Interviewer: The target is the pilus assembly protein PilZ from Myxococcia: MGDRRDSPRIPLALLVRYPEVGGSFEERGGDVGLGGVYFEERFEPQGAGVELRFKLPTLQEEVRCLGEILRVSDEGEGVFGVHARFEELPSETERALARFIDDNELSRS

The starting nanobody, numbered sequentially along its chain, is: DVQLQESGGGSVQAGGSLTLSCTASGLRSWSPILGWYRQAPGKERELIATISGGGRTYYKDSVQGRFIITRDNTGDNTKSTVTLQMNRLKPEDTAVYYCNTVSVLYDGNTWGQGTRVTVSS

The two are predicted to dock like this:
Amino acid sequence: MGDRRDSPRIPLALLVRYPEVGGSFEERGGDVGLGGVYFEERFEPQGAGVELRFKLPTLQEEVRCLGEILRVSDEGEGVFGVHARFEELPSETERALARFIDDNELSRS
Amino acid sequence: DVQLQESGGGSVQAGGSLTLSCTASGLRSWSPILGWYRQAPGKERELIATISGGGRTYYKDSVQGRFIITRDNTGDNTKSTVTLQMNRLKPEDTAVYYCNTVSVLYDGNTWGQGTRVTVSS
């Protein structure tokens, strides 16, 4: 709770795919934090889940995981912001993500 | 293949302002993240500001509050113009400034020649 400020988030391209739709993974611009991702869409997602793939320089393997869509924001101009939390990440992946965030000191304004 | 061209650099006194511009073309159907980097003499190139296709922005602490990144997208497979308004410039901001896409999944983009900014005391 205590949201006196957002957790650090690092801009990152993500590959996303929706389980209910299938098909190919599509690249989206977004960001990543310790607990989840944000990415931009041109439509409002219909389901509660999203498949995620992204690479971290602090980890050799591509991260592949599921996200739970917590919220979809209307950003205007036909853009929807998708906010998803990671459903489960291995401890090694979590540590690699933490290192990546520590190494990339950018803040959302 | 994405093509990037920077402009707007120059010399200013400390405390002054400059506006840099970047024309990005060859963008595909997705909305990539675009960013400004800078490289000071003898230092590594560093990412200082980003903007998404939807206008979401991020800044390195050293420029937060002084620099403003903006983006204007046109057409469905044409161009974006990305602008960096630099205010309250310091000698430490002296560098060559570059724009490019921001992606860890990426390879294949090339850097432009950049645009030089010199801030004198």

Designer: All structures and binding effects here are computed estimates, untested by experiment.

Interviewer: Should the binder edit Gly54Arg be considered a downgrade from the starting baseline?

Designer: Yes, a large predicted downgrade. Gly54, in CDR2, hydrogen-bonds through its backbone to the target's Glu40. With arginine, no reliable binding arrangement emerges, so contacts can't explain the loss. The loop may need glycine's small size or flexibility.

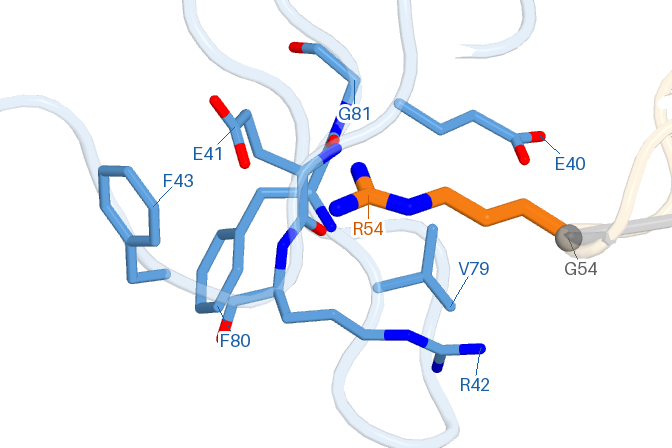
Gly54Arg, overlaid on the earlier pose near target Glu40, Arg42 and Val79, with the old side chain gray, the new orange and target residues blue. Only one of the repeated predictions is pictured each time, with dashes for its possible hydrogen bonds; the text follows the consensus of the predictions, so the two can differ.

Interviewer: I'm deciding whether to order Val102Ile. Does it bind better or worse?

Designer: Better, by prediction, and it becomes the baseline. This CDR3 valine grazes the target's Pro11, while isoleucine grazes Ala13 and Glu27. Nearby, binder Val104 gains packing against target Ala13 and Leu15 and a backbone hydrogen bond to Glu27, though it and binder Leu105 leave target Lys55. The extra carbon may help by reseating the loop.

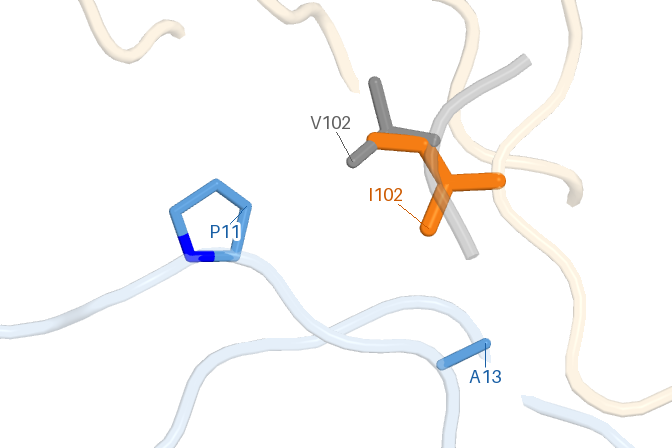
Val102Ile beside target Pro11 and Ala13.

Interviewer: Quick sanity check on Ile102Ser: gain, loss or wash?

Designer: A large predicted loss. Serine only brushes the target's Pro11, Leu12 and Ala13, and binder Val104 gives up the contacts it just gained. A small polar side chain seems unable to support CDR3 against this nonpolar patch.

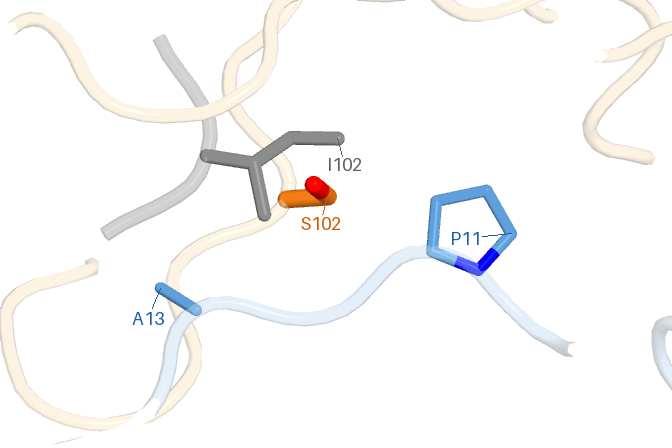
Ile102Ser beside target Pro11 and Ala13.

Interviewer: Is Thr50Ile a downgrade from the baseline?

Designer: No, essentially a lateral move in the predictions. This CDR2 position keeps resting against the target's Pro11 and now reaches Leu106, while binder Gly53 adds a backbone hydrogen bond to target Glu40. The additions bring no clear benefit, so threonine stays.

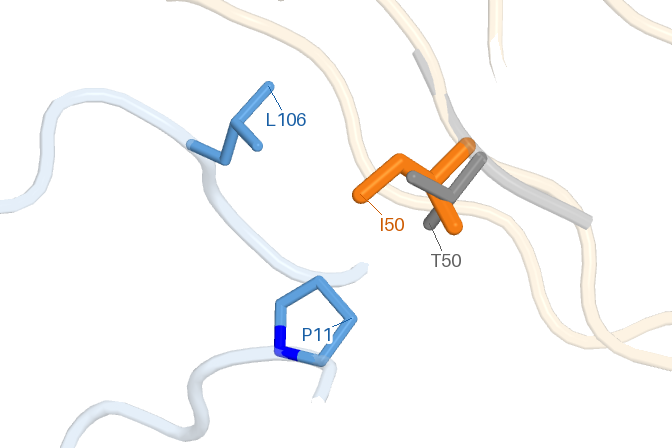
Thr50Ile with target Pro11 and Leu106.

Interviewer: Would Ile102Phe bind better or worse?

Designer: Worse; predicted binding drops. The ring settles against the target's Pro11, but the binder shifts. Its Ile33 loses target Leu12, and its Tyr58 loses both packing and a hydrogen bond with target Asp31. Phenylalanine is probably too bulky here, and Ile102 remains.

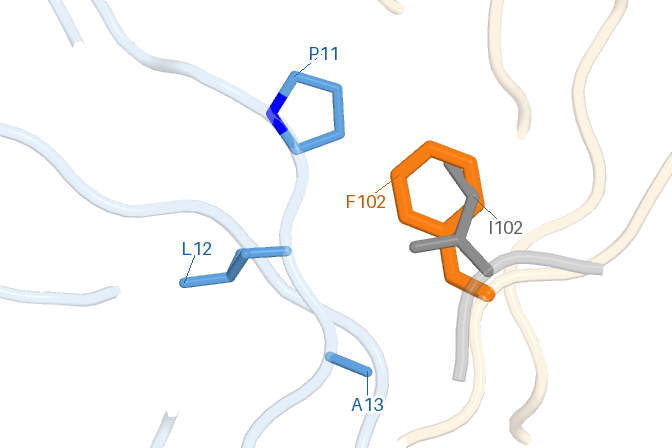
Ile102Phe near target Pro11, Leu12 and Ala13.

Interviewer: Val104Tyr: gain, loss or wash?

Designer: A predicted gain, and the new baseline. Tyrosine keeps valine's contacts with the target's Ala13, Leu15 and Glu27, including the backbone hydrogen bond. It also reaches Phe54 and Lys55 and hydrogen-bonds to Glu62. A broad ring with a polar tip seems to suit this mixed surface, even though binder Leu105 loses target Glu27.

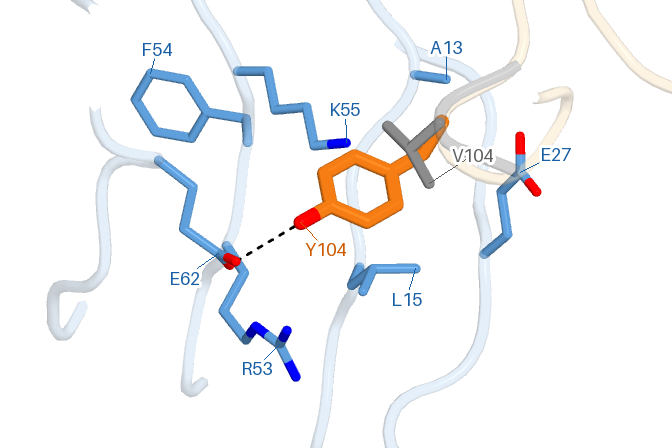
Val104Tyr among target Ala13, Leu15, Glu27, Phe54, Lys55 and Glu62.

Interviewer: Should Arg56Ser count as a downgrade?

Designer: Yes, a large one, as modeled. Arg56, in CDR2, forms a salt bridge with the target's Asp31, hydrogen-bonds to Tyr38 and lies against Tyr38 and Arg108. Serine contacts only Pro11, and binder Ile33 and Lys60 lose target Gly30 and Leu106, respectively. Arginine looks like an anchor, despite the like charge of Arg108 nearby.

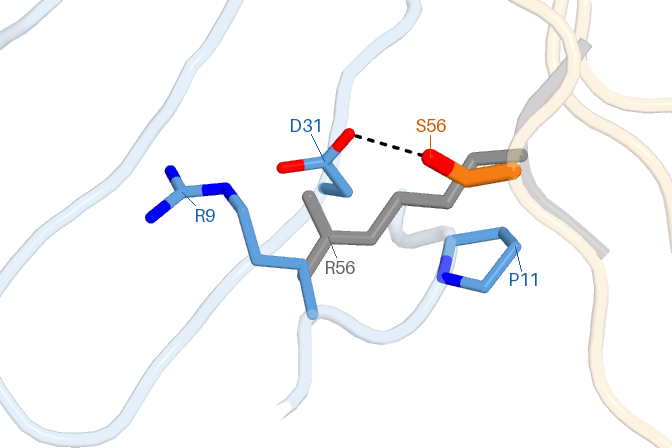
Arg56Ser near target Arg9, Pro11 and Asp31, with the old binder overlaid on the new pose.

Interviewer: If I order Ser31Ala+Tyr58Leu, should I expect better or worse binding?

Designer: Better; predicted binding improves, and both edits join the baseline. Binder position 31, in CDR1, makes no lasting contact either way. In CDR2, Leu58 gives up tyrosine's hydrogen bond to target Asp31, keeps packing against Pro11, Asp31 and residues 106 to 108, and adds Arg9.

In the binder's framework, Leu47 gains target Pro11 and Gln64 hydrogen-bonds to the Arg108 backbone, while binder Thr57 and Asp61 lose hydrogen bonds to target Ser109 and Ser107. Leucine may fit more snugly, but the two edits' effects can't be separated.

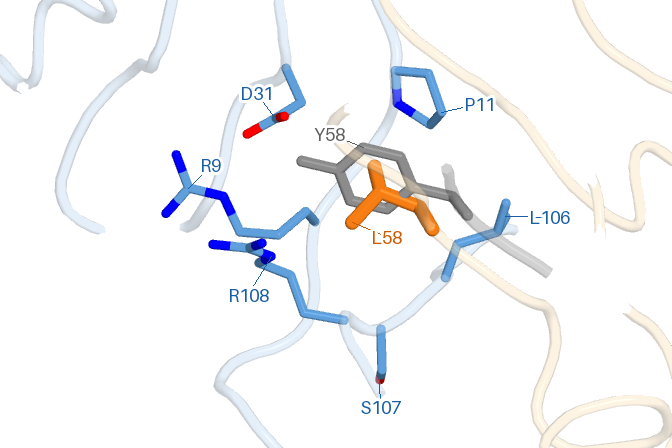
Tyr58Leu among target Arg9, Pro11, Asp31, Leu106, Ser107 and Arg108.

Interviewer: Quick check on Leu58Asn: gain, loss or wash?

Designer: A predicted loss. Asparagine is close to leucine in size, yet retains only the target's Pro11, and the new contacts of binder Leu47 and Gln64 disappear. That suggests this site rewards a nonpolar surface.

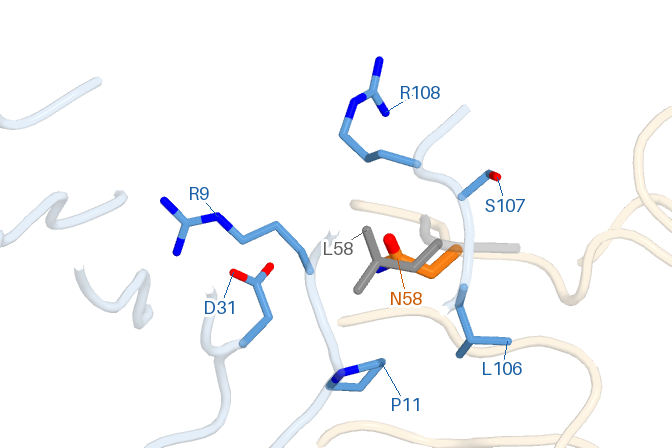
Leu58Asn near target Arg9, Pro11, Asp31 and Leu106.

Interviewer: Is Tyr59Pro+Tyr104Phe a downgrade?

Designer: Yes, a predicted downgrade. Tyr59, in CDR2, pairs its backbone with the target's Ser107 and rests against Ser109. Proline, which has no backbone NH to donate, keeps neither contact. Phe104 preserves tyrosine's packing but lacks the hydroxyl for target Glu62. The binder shifts, and its Leu47 and Leu58 leave target Leu106. Either edit could be responsible.

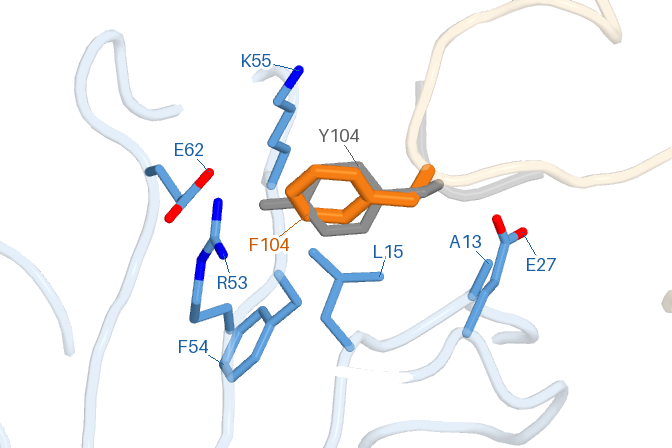
Tyr104Phe among target Leu15, Glu27, Phe54, Lys55 and Glu62.

Interviewer: Does Tyr59His+Tyr104Arg bind better or worse than the baseline?

Designer: Neither, it's predicted to be about the same, so both tyrosines stay. His59 keeps the backbone pairing with target Ser107 and hydrogen-bonds to Ser109. Arg104 gives up Phe54, Lys55 and the backbone bond to Glu27, but forms a salt bridge with Glu62, which may compensate. Binder Trp30, in CDR1, also moves from target Glu40, Arg42 and Val79 to Glu27 and Arg28.

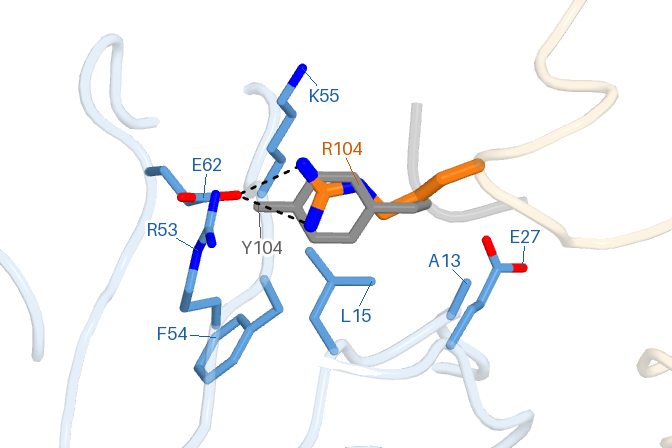
Tyr104Arg near target Ala13, Leu15, Glu27 and Glu62.

Interviewer: Arg56Ser+Tyr106His: gain, loss or wash?

Designer: A loss, by prediction. Ser56 drops the salt bridge to target Asp31 and merely skims Glu40 and Arg108. In CDR3, Tyr106 lies against target Leu12 and Pro57, whereas histidine finds no lasting partner. Arg56Ser was costly alone on an earlier baseline, so the histidine's share is unclear.

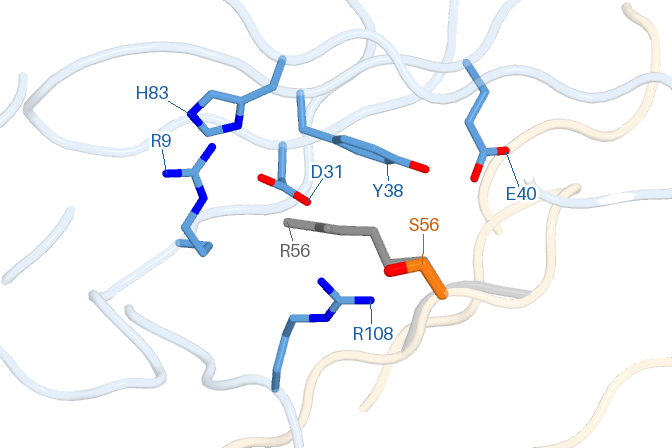
Arg56Ser near target Asp31, Tyr38, Glu40 and Arg108.

Interviewer: Should I consider Leu58Glu a downgrade?

Designer: Yes, a large predicted downgrade. Glutamate holds none of leucine's contacts, and the binder shifts. Its Leu47 loses target Leu106, and its Tyr59 loses the backbone pairing with Ser107. Although target arginines are nearby, a negative charge probably sits poorly between Pro11, Leu106 and the acidic Asp31.

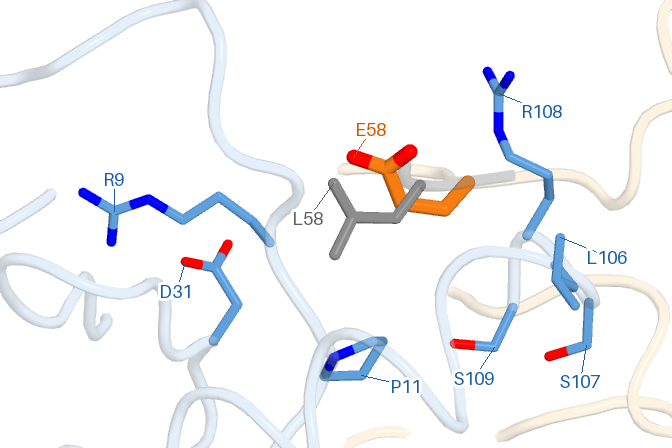
Leu58Glu near target Arg9, Pro11, Asp31, Leu106 and Arg108.

Interviewer: I'm weighing Thr57Ile. Better or worse?

Designer: Neither; expected binding is about the same. This CDR2 threonine only brushes the target's tail, residues 107 to 109. Isoleucine packs against Ser109 and pairs with its backbone, but binder Gln64 loses its hydrogen bond to target Arg108. The changes may cancel, and Thr57 stays.

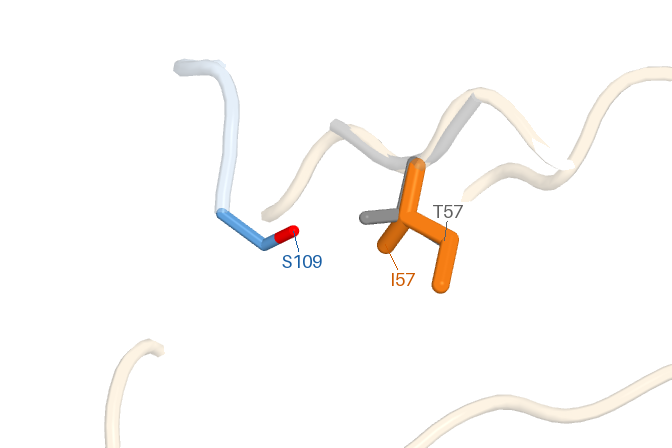
Thr57Ile beside target Ser109.

Interviewer: And Leu105Pro: gain, loss or wash?

Designer: A predicted wash, so leucine stays. Both residues make only glancing contact with the target's Lys55. Binder Trp30 picks up target Arg28 and binder Thr57 hydrogen-bonds to Ser109, without clear benefit. This CDR3 position appears peripheral in the baseline, which may be why it tolerates proline.

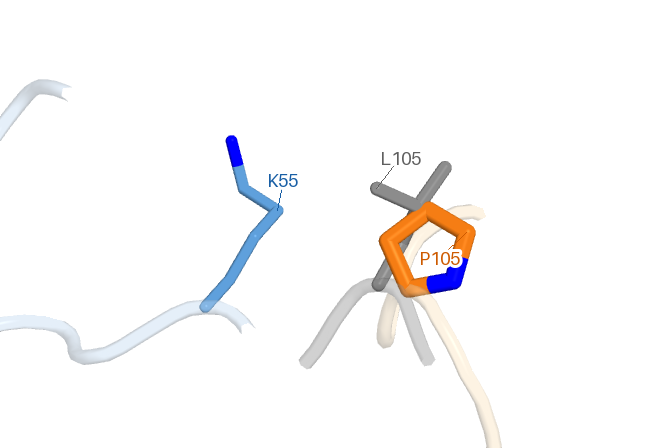
Leu105Pro beside target Lys55.

Interviewer: Would Gly53Asn be a downgrade?

Designer: No, it's modeled as a lateral move, and glycine stays. This CDR2 position hydrogen-bonds to the target's Glu40 through its backbone, and asparagine does the same. Binder Trp30 loses target Val79 at little apparent cost. A backbone contact can survive a new side chain, provided the loop accommodates it.

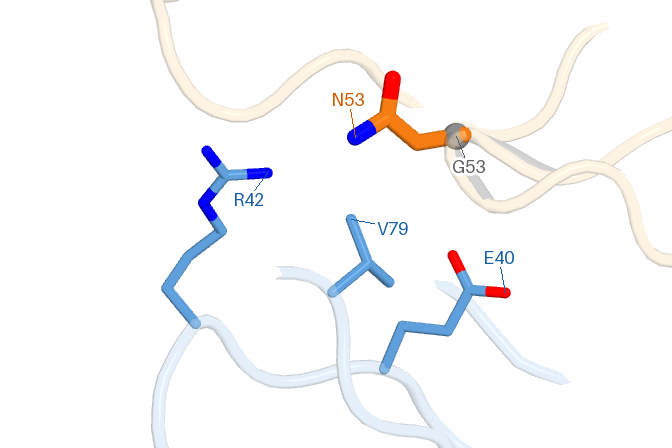
Gly53Asn near target Glu40, Arg42 and Val79.

Interviewer: What about ordering Arg56Lys? Better or worse?

Designer: Much worse; predicted binding drops sharply. Lysine still lies against the target's Tyr38 but loses the Asp31 salt bridge and the packing with Arg108. Binder Leu58 also lets go of target residues 106 to 108. Positive charge alone seems insufficient, perhaps because the site needs arginine's reach and its flat guanidinium group, which can donate several hydrogen bonds.

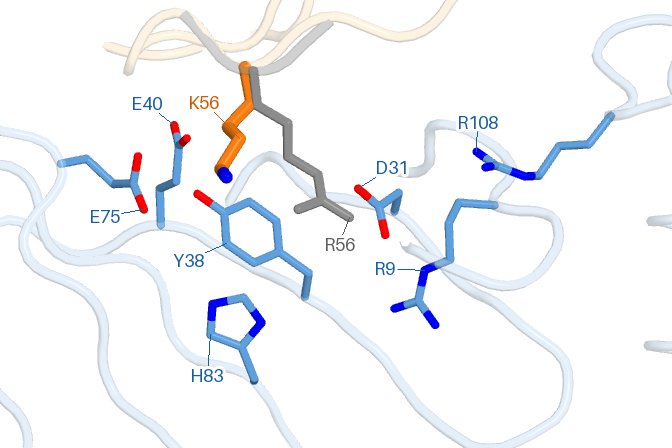
Arg56Lys among target Arg9, Asp31, Tyr38 and Arg108.

Interviewer: Sanity check on Ser52Glu+Arg56Ser: gain, loss or wash?

Designer: A predicted loss. Ser52, in CDR2, hydrogen-bonds to the target's Glu40. Glutamate instead presses against Gly30 and Glu40, bringing its negative charge near both Asp31 and Glu40. Ser56 again lacks the salt bridge, and binder Trp30 loses target Glu40, Arg42 and Val79. Repulsion is plausible, but the missing arginine could account for the drop by itself.

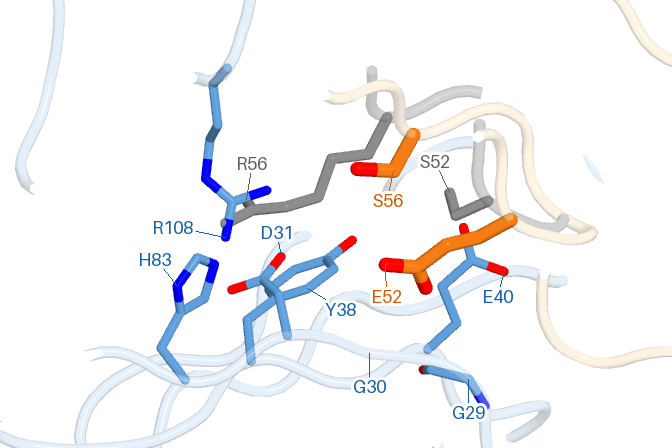
Ser52Glu+Arg56Ser near target Gly30, Asp31, Tyr38, Glu40 and Arg108.

Interviewer: Is Thr57Asp+Tyr104Lys a downgrade from the baseline?

Designer: No, essentially a lateral move by prediction, and neither edit is kept. Asp57 replaces threonine's light contact with a backbone hydrogen bond to target Arg108. Lys104 keeps only the backbone bond to Glu27, losing tyrosine's packing and its link to Glu62. Binder Ser103 and Leu105 add hydrogen bonds to target Glu27, and binder Thr50 reaches target Leu106, which may offset those losses.

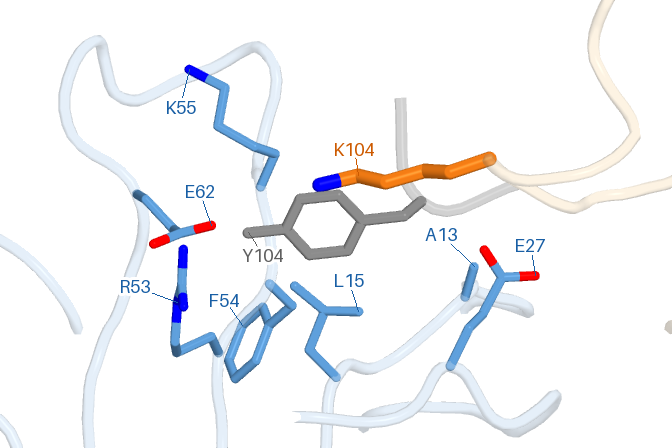
Tyr104Lys near target Leu15, Glu27, Lys55 and Glu62.

Interviewer: Which design comes out best overall?

Designer: The one carrying Ser31Ala+Tyr58Leu+Val102Ile+Val104Tyr, which has a confidently modeled interface and is predicted to bind far better than the start: DVQLQESGGGSVQAGGSLTLSCTASGLRSWAPILGWYRQAPGKERELIATISGGGRTLYKDSVQGRFIITRDNTGDNTKSTVTLQMNRLKPEDTAVYYCNTISYLYDGNTWGQGTRVTVSS

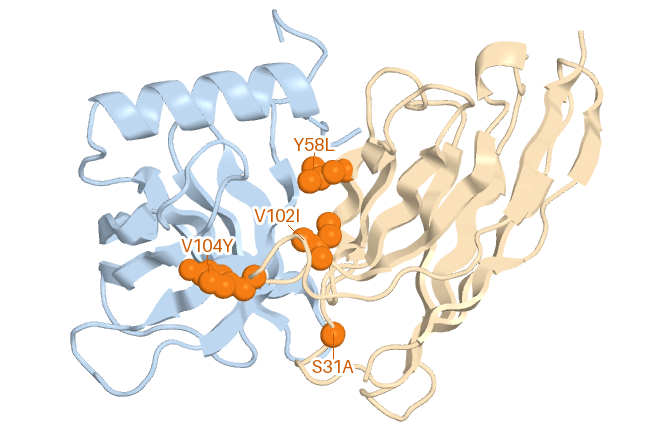
The whole final complex, with the target pale blue, the binder pale orange and side chains that differ from the start as orange spheres.

Interviewer: So what does this target want from a binder?

Designer: In CDR2, the predictions favor arginine at 56, bridging to target Asp31 beside Tyr38, and a nonpolar leucine at 58, between target Pro11 and the tail around Leu106. They favor keeping Gly54, part of the turn that hydrogen-bonds to target Glu40, and probably a residue at 59 whose backbone can pair with target Ser107.

In CDR3, they favor a medium-sized hydrophobic side chain at 102, where isoleucine ends up against target Pro11 and Leu12. At 104, tyrosine spans target Leu15, Phe54 and Lys55 and reaches Glu62, though arginine and lysine hold level within paired edits. Binder positions 50, 53, 57 and 105 tolerate the substitutions tried, without a predicted gain.

The predictions argue against arginine at 54, serine or even lysine at 56, asparagine or glutamate at 58, and serine or phenylalanine at 102. Glutamate at 52, proline at 59, phenylalanine at 104 and histidine at 106 appear only in losing pairs, so the case against each is weaker.